User: The target is a PqqD family protein from Actinomycetes.

Target sequence: MSEEPTIRLRPGAVSWREAEGEVIALDLGTSDYLGVNATGAALWTRIAEGSTEAELVGVLQAQFDVSADRAAADVAAFVGDLRTRGLLET

Starting nanobody, numbered sequentially: QVQLQESGGGLVQPGGSLRLSCAASGTISDYSPMGWYRQAPGKERELVASITGYWLFGYAESVEGRFTISRDNVKNTLYLQMNSLKPEDTAMYYCRDEESDSWGQGTQVTVSS

A model of the two together, with the target as the first chain:
Amino acid sequence: MSEEPTIRLRPGAVSWREAEGEVIALDLGTSDYLGVNATGAALWTRIAEGSTEAELVGVLQAQFDVSADRAAADVAAFVGDLRTRGLLET
Amino acid sequence: QVQLQESGGGLVQPGGSLRLSCAASGTISDYSPMGWYRQAPGKERELVASITGYWLFGYAESVEGRFTISRDNVKNTLYLQMNSLKPEDTAMYYCRDEESDSWGQGTQVTVSS
């Protein structure tokens, strides 16, 4: 009966905008430019407002006609990379 | 356990293009972060471009807009498309798999008029 944790971008970690259905971001800690394609942008924009892993899986299934197993794997990998880069609230 | 081999380097004129390839042997996850690094003589090795999964791409400021990283998970190959090449892009280019911390031996890119 655990509630899913909220996944959210850490304030001050990144400056970003949406362009043509994709995301362009500057990692403020490293000065690297990041690009996120349409699939990742669908996840990114929800994470910017705060989301759960289950909600993110639902986003992929609704928009991209993928199986539940593939959507879960993609979300886990996407969220994991953002966490490794230090872009998420702890 | 993972071995990487780069190819596609060479001599090219300013404004030209090259496509680098990095063939991997061994198992690399579809989601493993991979990247291209470069090292010019007398300089530190620097990250040029990175890719995680199919959807997250990173680029150094100096190459943004000119270089494109991609991967083909069926062929187990990482690519770097380099356009609008400048003499400053002259370096040895290395492919890296971040999970295994494996590096290739490098491919030379030389941009001169």

All structures and outcomes here are computed by prediction rather than measured in an experiment.

What does p.Gly58Val do in the binder's CDR2?

Advisor: It is predicted to improve binding greatly, and this mutant becomes the incumbent. Glycine only grazes target Tyr33 and Leu34, whereas valine rests against target Asp32 and Arg85, probably filling space that glycine leaves empty.

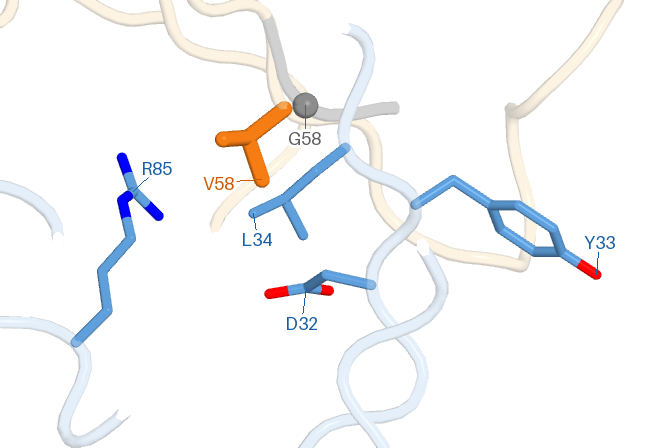
Close-up of p.Gly58Val with target Asp32, Tyr33, Leu34 and Arg85, showing old side chains in gray, new in orange and target residues in blue. Here and below, any dashes link polar atoms that lie close in one sampled model; the description keeps to bonds found in a majority of the models.

User: What about p.Tyr31Gly and p.Pro33Ala in CDR1, with p.Phe57Pro in CDR2?

Advisor: Predicted affinity is far lower, and no reliable complex emerges. Glycine removes a ring that lies against target Ala73, Asp74 and Ala77. Proline lacks a backbone NH, which could disrupt binder Phe57's pairing with target Gly35. Neither swap can be blamed individually.

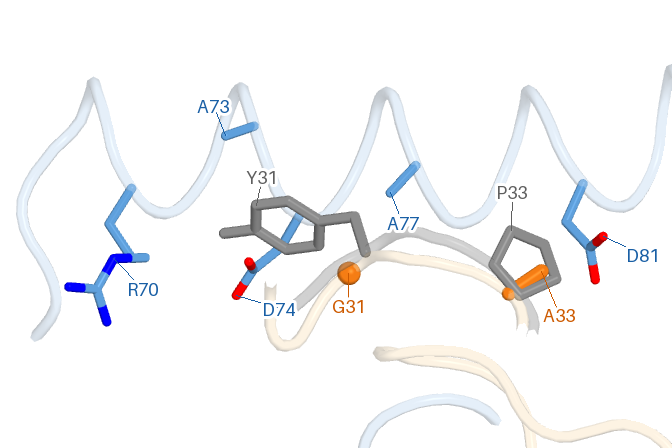
p.Tyr31Gly and p.Pro33Ala, laid onto the incumbent's pose, with target Ala73, Asp74, Ala77 and Asp81.

User: And p.Tyr31Lys, p.Ser50Tyr and p.Val58Asp together?

Advisor: The predicted effect is strongly negative, leaving the binding pose uncertain. The binder gives up the Tyr31 ring and the CDR2 serine that hydrogen-bonds to target Arg85. Aspartate might also repel target Asp32, but these causes cannot be separated.

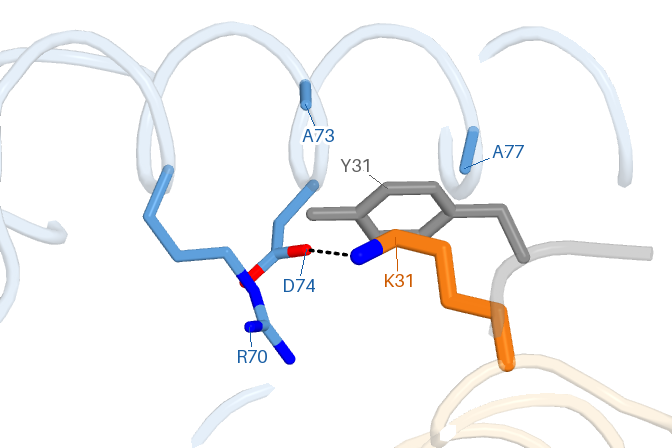
p.Tyr31Lys beside target Arg70, Ala73, Asp74 and Ala77.

User: How does p.Tyr54Trp fare in CDR2?

Advisor: It is expected to reduce affinity. The backbone hydrogen bond to target Asn37 survives, and the larger ring adds contact with target Asn37, Thr39 and Asp74, so the contacts do not explain the decline.

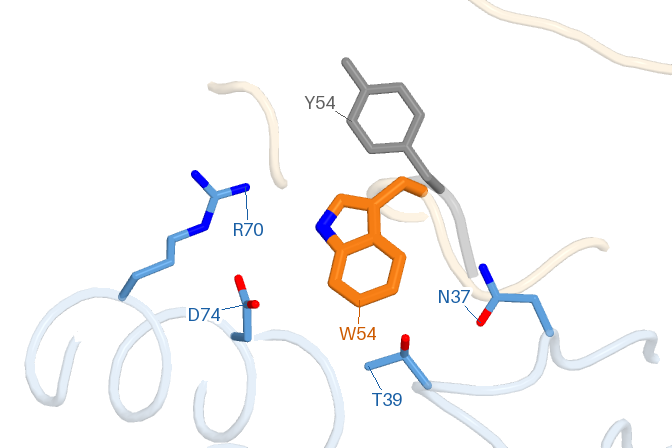
p.Tyr54Trp with target Asn37, Thr39, Arg70 and Asp74.

User: Suppose CDR2 takes p.Leu56Gln, p.Phe57Leu and p.Tyr59Val.

Advisor: The modelled interface deteriorates sharply, with no dependable pose. In the incumbent, Leu56 touches target Leu34 and Asp81, while binder Phe57 and Tyr59 pair through their backbones with target Gly35 and Tyr33. Changing these side chains together may unsettle that strand pairing.

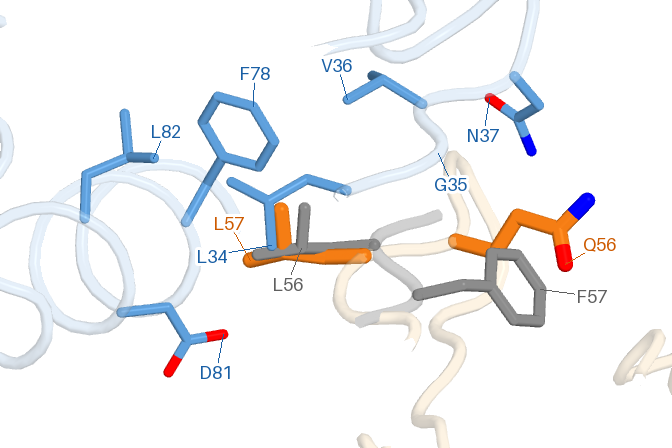
p.Leu56Gln and p.Phe57Leu near target Leu34, Gly35, Val36 and Asp81.

User: What happens with p.Tyr54Val, p.Phe57His and p.Tyr59Val?

Advisor: This mutant is predicted to impair binding severely. The backbone bonds to target Asn37, Gly35 and Tyr33 all persist, and histidine adds a hydrogen bond to Gly35. The contacts offer no clear cause, though they suggest backbone pairing alone is insufficient.

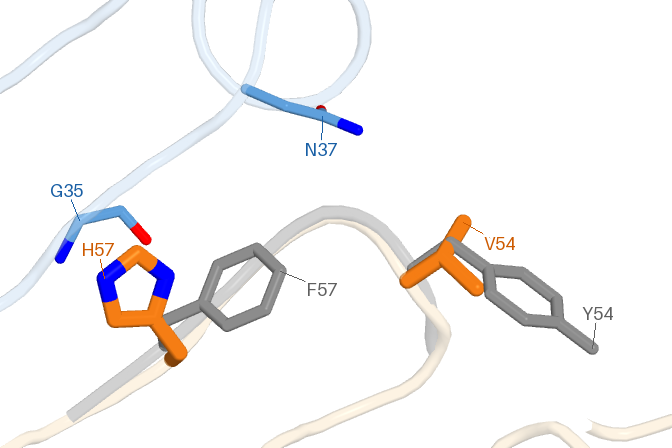
p.Phe57His and p.Tyr54Val with target Gly35 and Asn37.

User: What about p.Thr52Ala in CDR2?

Advisor: Predicted affinity is much higher, so this is the new incumbent. Threonine hydrogen-bonds to Asp81 on the target's helix. Alanine keeps only the close contact, and binder Trp55 now hydrogen-bonds to Asp81. The smaller side chain may let the tryptophan settle into a better position.

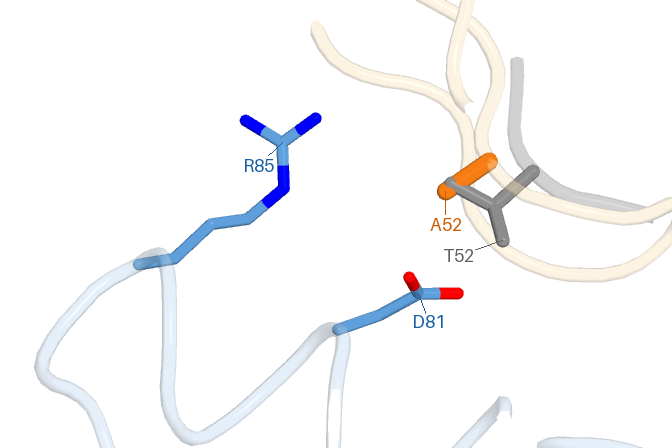
p.Thr52Ala with target Asp81 and Arg85.

User: Does p.Tyr54Trp behave differently alongside Ala52?

Advisor: Here predicted affinity is essentially unchanged, and the incumbent stays. Tryptophan keeps the backbone bond to target Asn37 but trades tyrosine's hydrogen bond with target Asp74 for packing. The larger ring brings no benefit in either background.

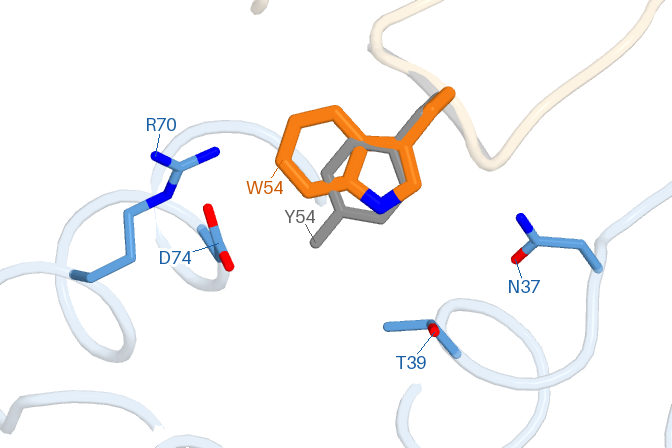
p.Tyr54Trp beside target Asn37, Thr39, Arg70 and Asp74.

User: And p.Leu56Phe?

Advisor: The predicted effect is large and negative. Leucine leans on target Leu34, while phenylalanine reaches toward target Val36, Trp44, Phe78, Asp81 and Leu82. Meanwhile binder Ala52 loses target Asp81, and binder Val58 loses target Leu34 and Arg85. The rigid ring seems to gain contacts by displacing its neighbours.

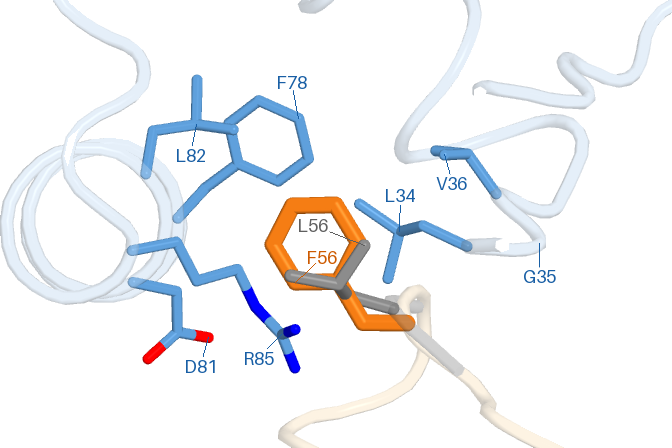
p.Leu56Phe among target Leu34, Val36, Phe78, Asp81 and Leu82.

User: What does p.Phe57Tyr do?

Advisor: The modelled interface is about as good as before, so Phe57 is retained. Either residue pairs with target Gly35 through its backbone, and the added hydroxyl finds no target partner.

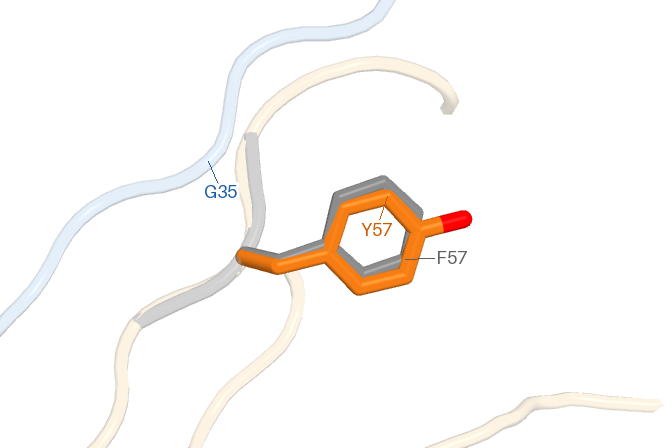
p.Phe57Tyr with target Gly35.

User: How about p.Leu56Lys?

Advisor: It is expected to reduce affinity drastically, and no convincing pose remains. Leucine's contact with target Leu34 lies in a largely hydrophobic patch, where burying a charged amine is probably costly.

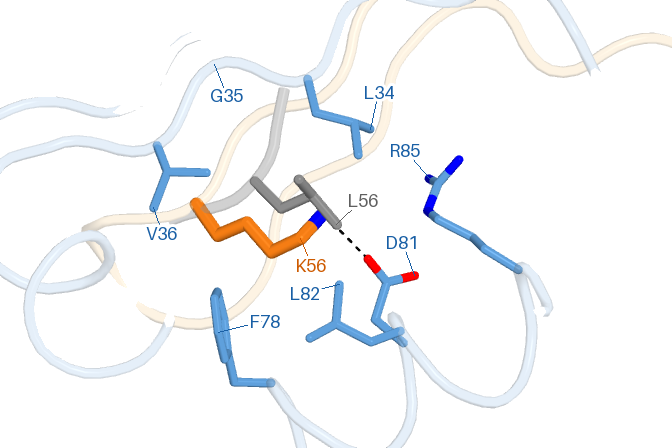
p.Leu56Lys near target Leu34, Val36, Phe78 and Leu82.

User: What comes of combining p.Ala52Leu, p.Phe57Thr and p.Val58Lys?

Advisor: Predicted affinity falls steeply. Lysine forms a salt bridge with target Asp32, but loses valine's contact with target Leu34 and sits near the like-charged target Arg85. Threonine keeps the pairing with target Gly35. Leucine still touches target Asp81, although binder Trp55's hydrogen bond there disappears. Both crowding and repulsion could contribute.

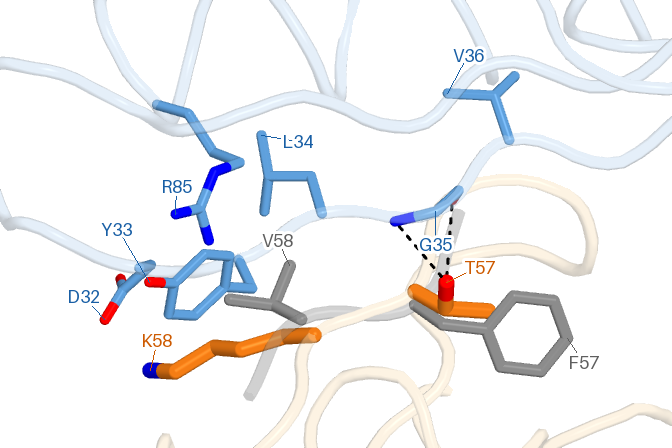
p.Val58Lys and p.Phe57Thr with target Asp32, Leu34, Gly35 and Arg85.

User: And p.Gly53Lys in CDR2?

Advisor: The modelled interface deteriorates badly. Glycine scarcely meets target Asp81, whereas lysine forms a salt bridge with target Asp74 and approaches the positive target Arg70. Binder Tyr54 shifts its contacts, binder Tyr31 loses target Ala77, and binder Ala52 loses target Asp81. The loop may need glycine's small size or flexibility.

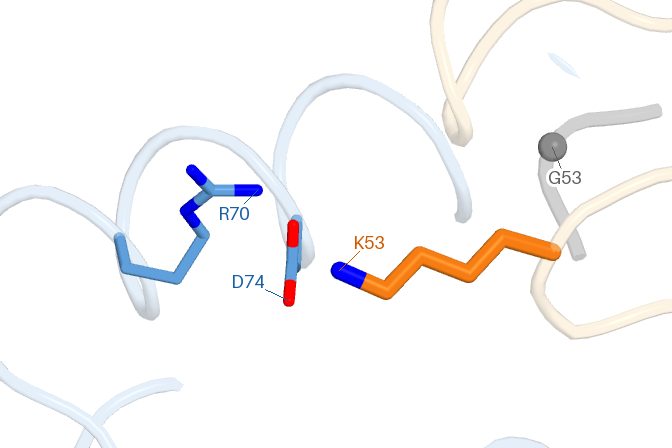
p.Gly53Lys with target Arg70 and Asp74.

User: What about p.Tyr59Gln?

Advisor: This swap is predicted to impair binding greatly. The backbone still pairs with target Tyr33, but binder Leu56 loses target Leu34 and the binder's framework Glu64 loses Tyr33. The aromatic ring may therefore help position the surrounding segment.

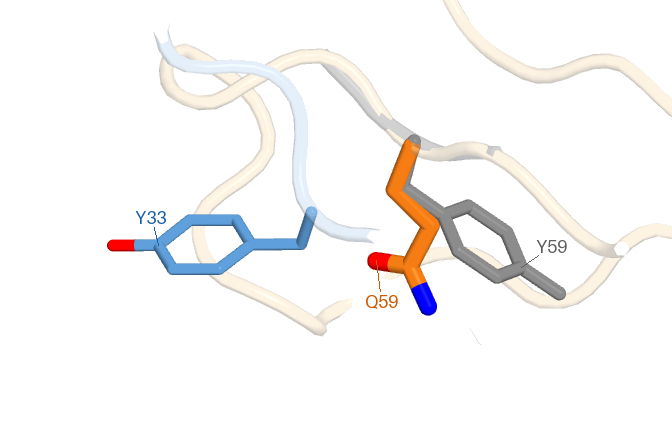
p.Tyr59Gln with target Tyr33.

User: How do p.Asp30Glu and p.Pro33Thr in CDR1 fare with p.Glu98Asp in CDR3?

Advisor: Together they are expected to enhance affinity, and all pass into the new incumbent. Binder Asp30 has no consistent partner, while the longer glutamate forms a salt bridge with target Arg70. Binder position 33 still only brushes target Asp81, and position 98 makes no lasting contact. The bridge is a plausible cause, but no mutant isolates it.

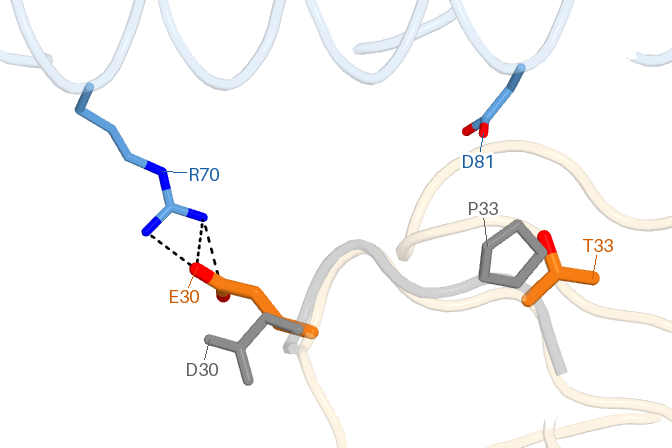
p.Asp30Glu and p.Pro33Thr with target Arg70 and Asp81.

User: What does p.Leu56Tyr do?

Advisor: Predicted affinity is much lower. Tyrosine keeps leucine's contact with target Leu34 and adds target Val36, Asp81 and Leu82, but binder Trp55 loses its hydrogen bond to Asp81. As with phenylalanine, the ring appears to disturb nearby interactions.

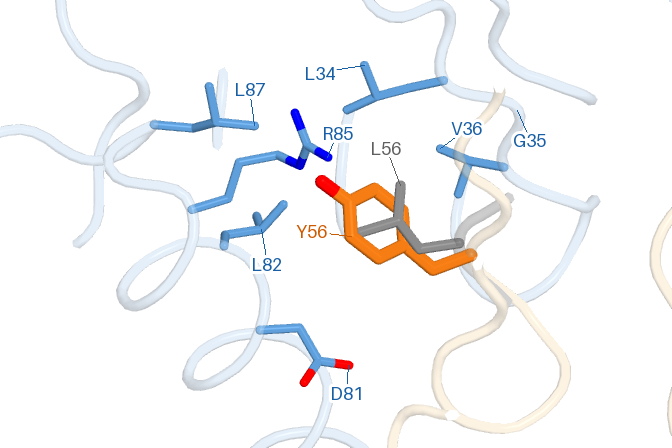
p.Leu56Tyr among target Leu34, Val36, Asp81 and Leu82.

User: And p.Tyr31Lys, p.Tyr54Ser and p.Val58Phe?

Advisor: Their combined predicted effect is heavily negative. Lysine offers a salt bridge to target Asp74 in place of tyrosine's helix packing and hydrogen bonds to target Arg70 and Asp74. Serine gives up target Thr39 and Asp74, and phenylalanine loses target Asp32. Binder Trp55's bond to target Asp81 also goes. The lost tyrosines may matter, but no single swap can be held responsible.

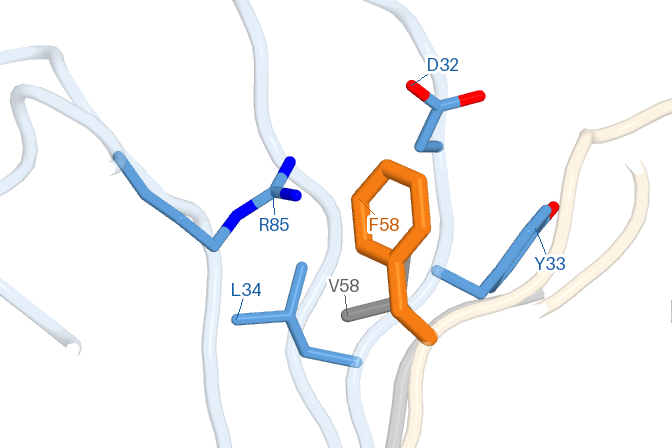
p.Val58Phe with target Asp32, Tyr33, Leu34 and Arg85.

User: What about p.Leu56Met, p.Phe57Leu and p.Val58Ala?

Advisor: Predicted affinity hardly moves, so the incumbent stands. Methionine touches target Val36 and Leu82 instead of Leu34, leucine keeps the backbone pairing with target Gly35, and alanine makes only glancing contact. Flexible methionine may fit where rings do not, perhaps offsetting the loss of valine's packing.

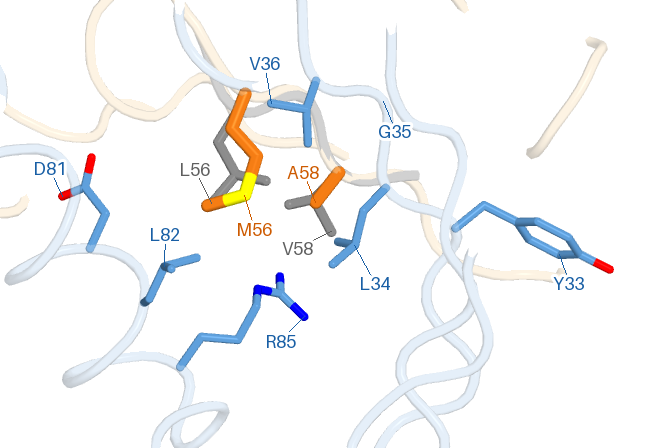
p.Leu56Met and p.Val58Ala with target Leu34, Val36, Leu82 and Arg85.

User: Which design is best overall?

Advisor: It is the one carrying p.Asp30Glu, p.Pro33Thr, p.Thr52Ala, p.Gly58Val and p.Glu98Asp. Its interface is confidently modelled, and its predicted affinity is far higher than the starting nanobody's.

Final sequence: QVQLQESGGGLVQPGGSLRLSCAASGTISEYSTMGWYRQAPGKERELVASIAGYWLFVYAESVEGRFTISRDNVKNTLYLQMNSLKPEDTAMYYCRDDESDSWGQGTQVTVSS

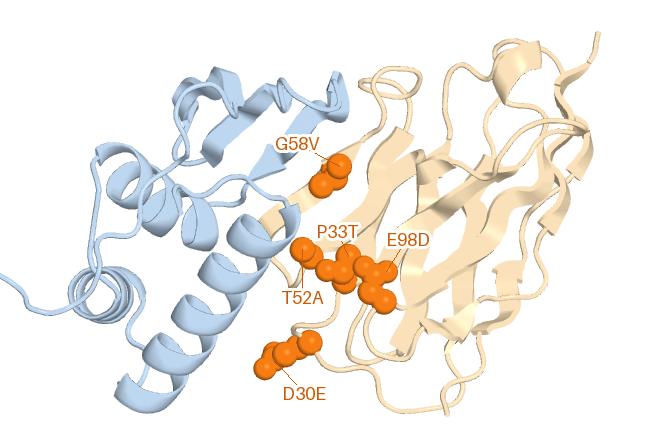
The whole final complex, with the target in pale blue, the binder in pale orange and side chains that differ from the start as orange spheres.

User: What does this target want from a binder?

Advisor: The predictions favor a CDR2 that runs along the target's strand, with the backbones of binder Trp55, Phe57 and Tyr59 bonding to target Asn37, Gly35 and Tyr33. Position 56 suits a nonaromatic hydrophobic side chain, and position 58 a compact one such as valine. Position 57 accepts phenylalanine or tyrosine, while 59 prefers tyrosine to glutamine.

Against the target's helix, they favor small residues at binder positions 52 and 53, with Trp55 lying on target Phe78 and hydrogen-bonding to Asp81. Binder Tyr31 and Tyr54 supply hydrogen bonds to target Asp74, and Glu30 may help by pairing with target Arg70.

They disfavor rings or lysine at binder position 56, lysine at 53 and, less certainly, charges at 58 or removal of the Tyr31 ring. Extra contacts and salt bridges do not ensure better predicted binding, especially when neighbouring interactions are lost.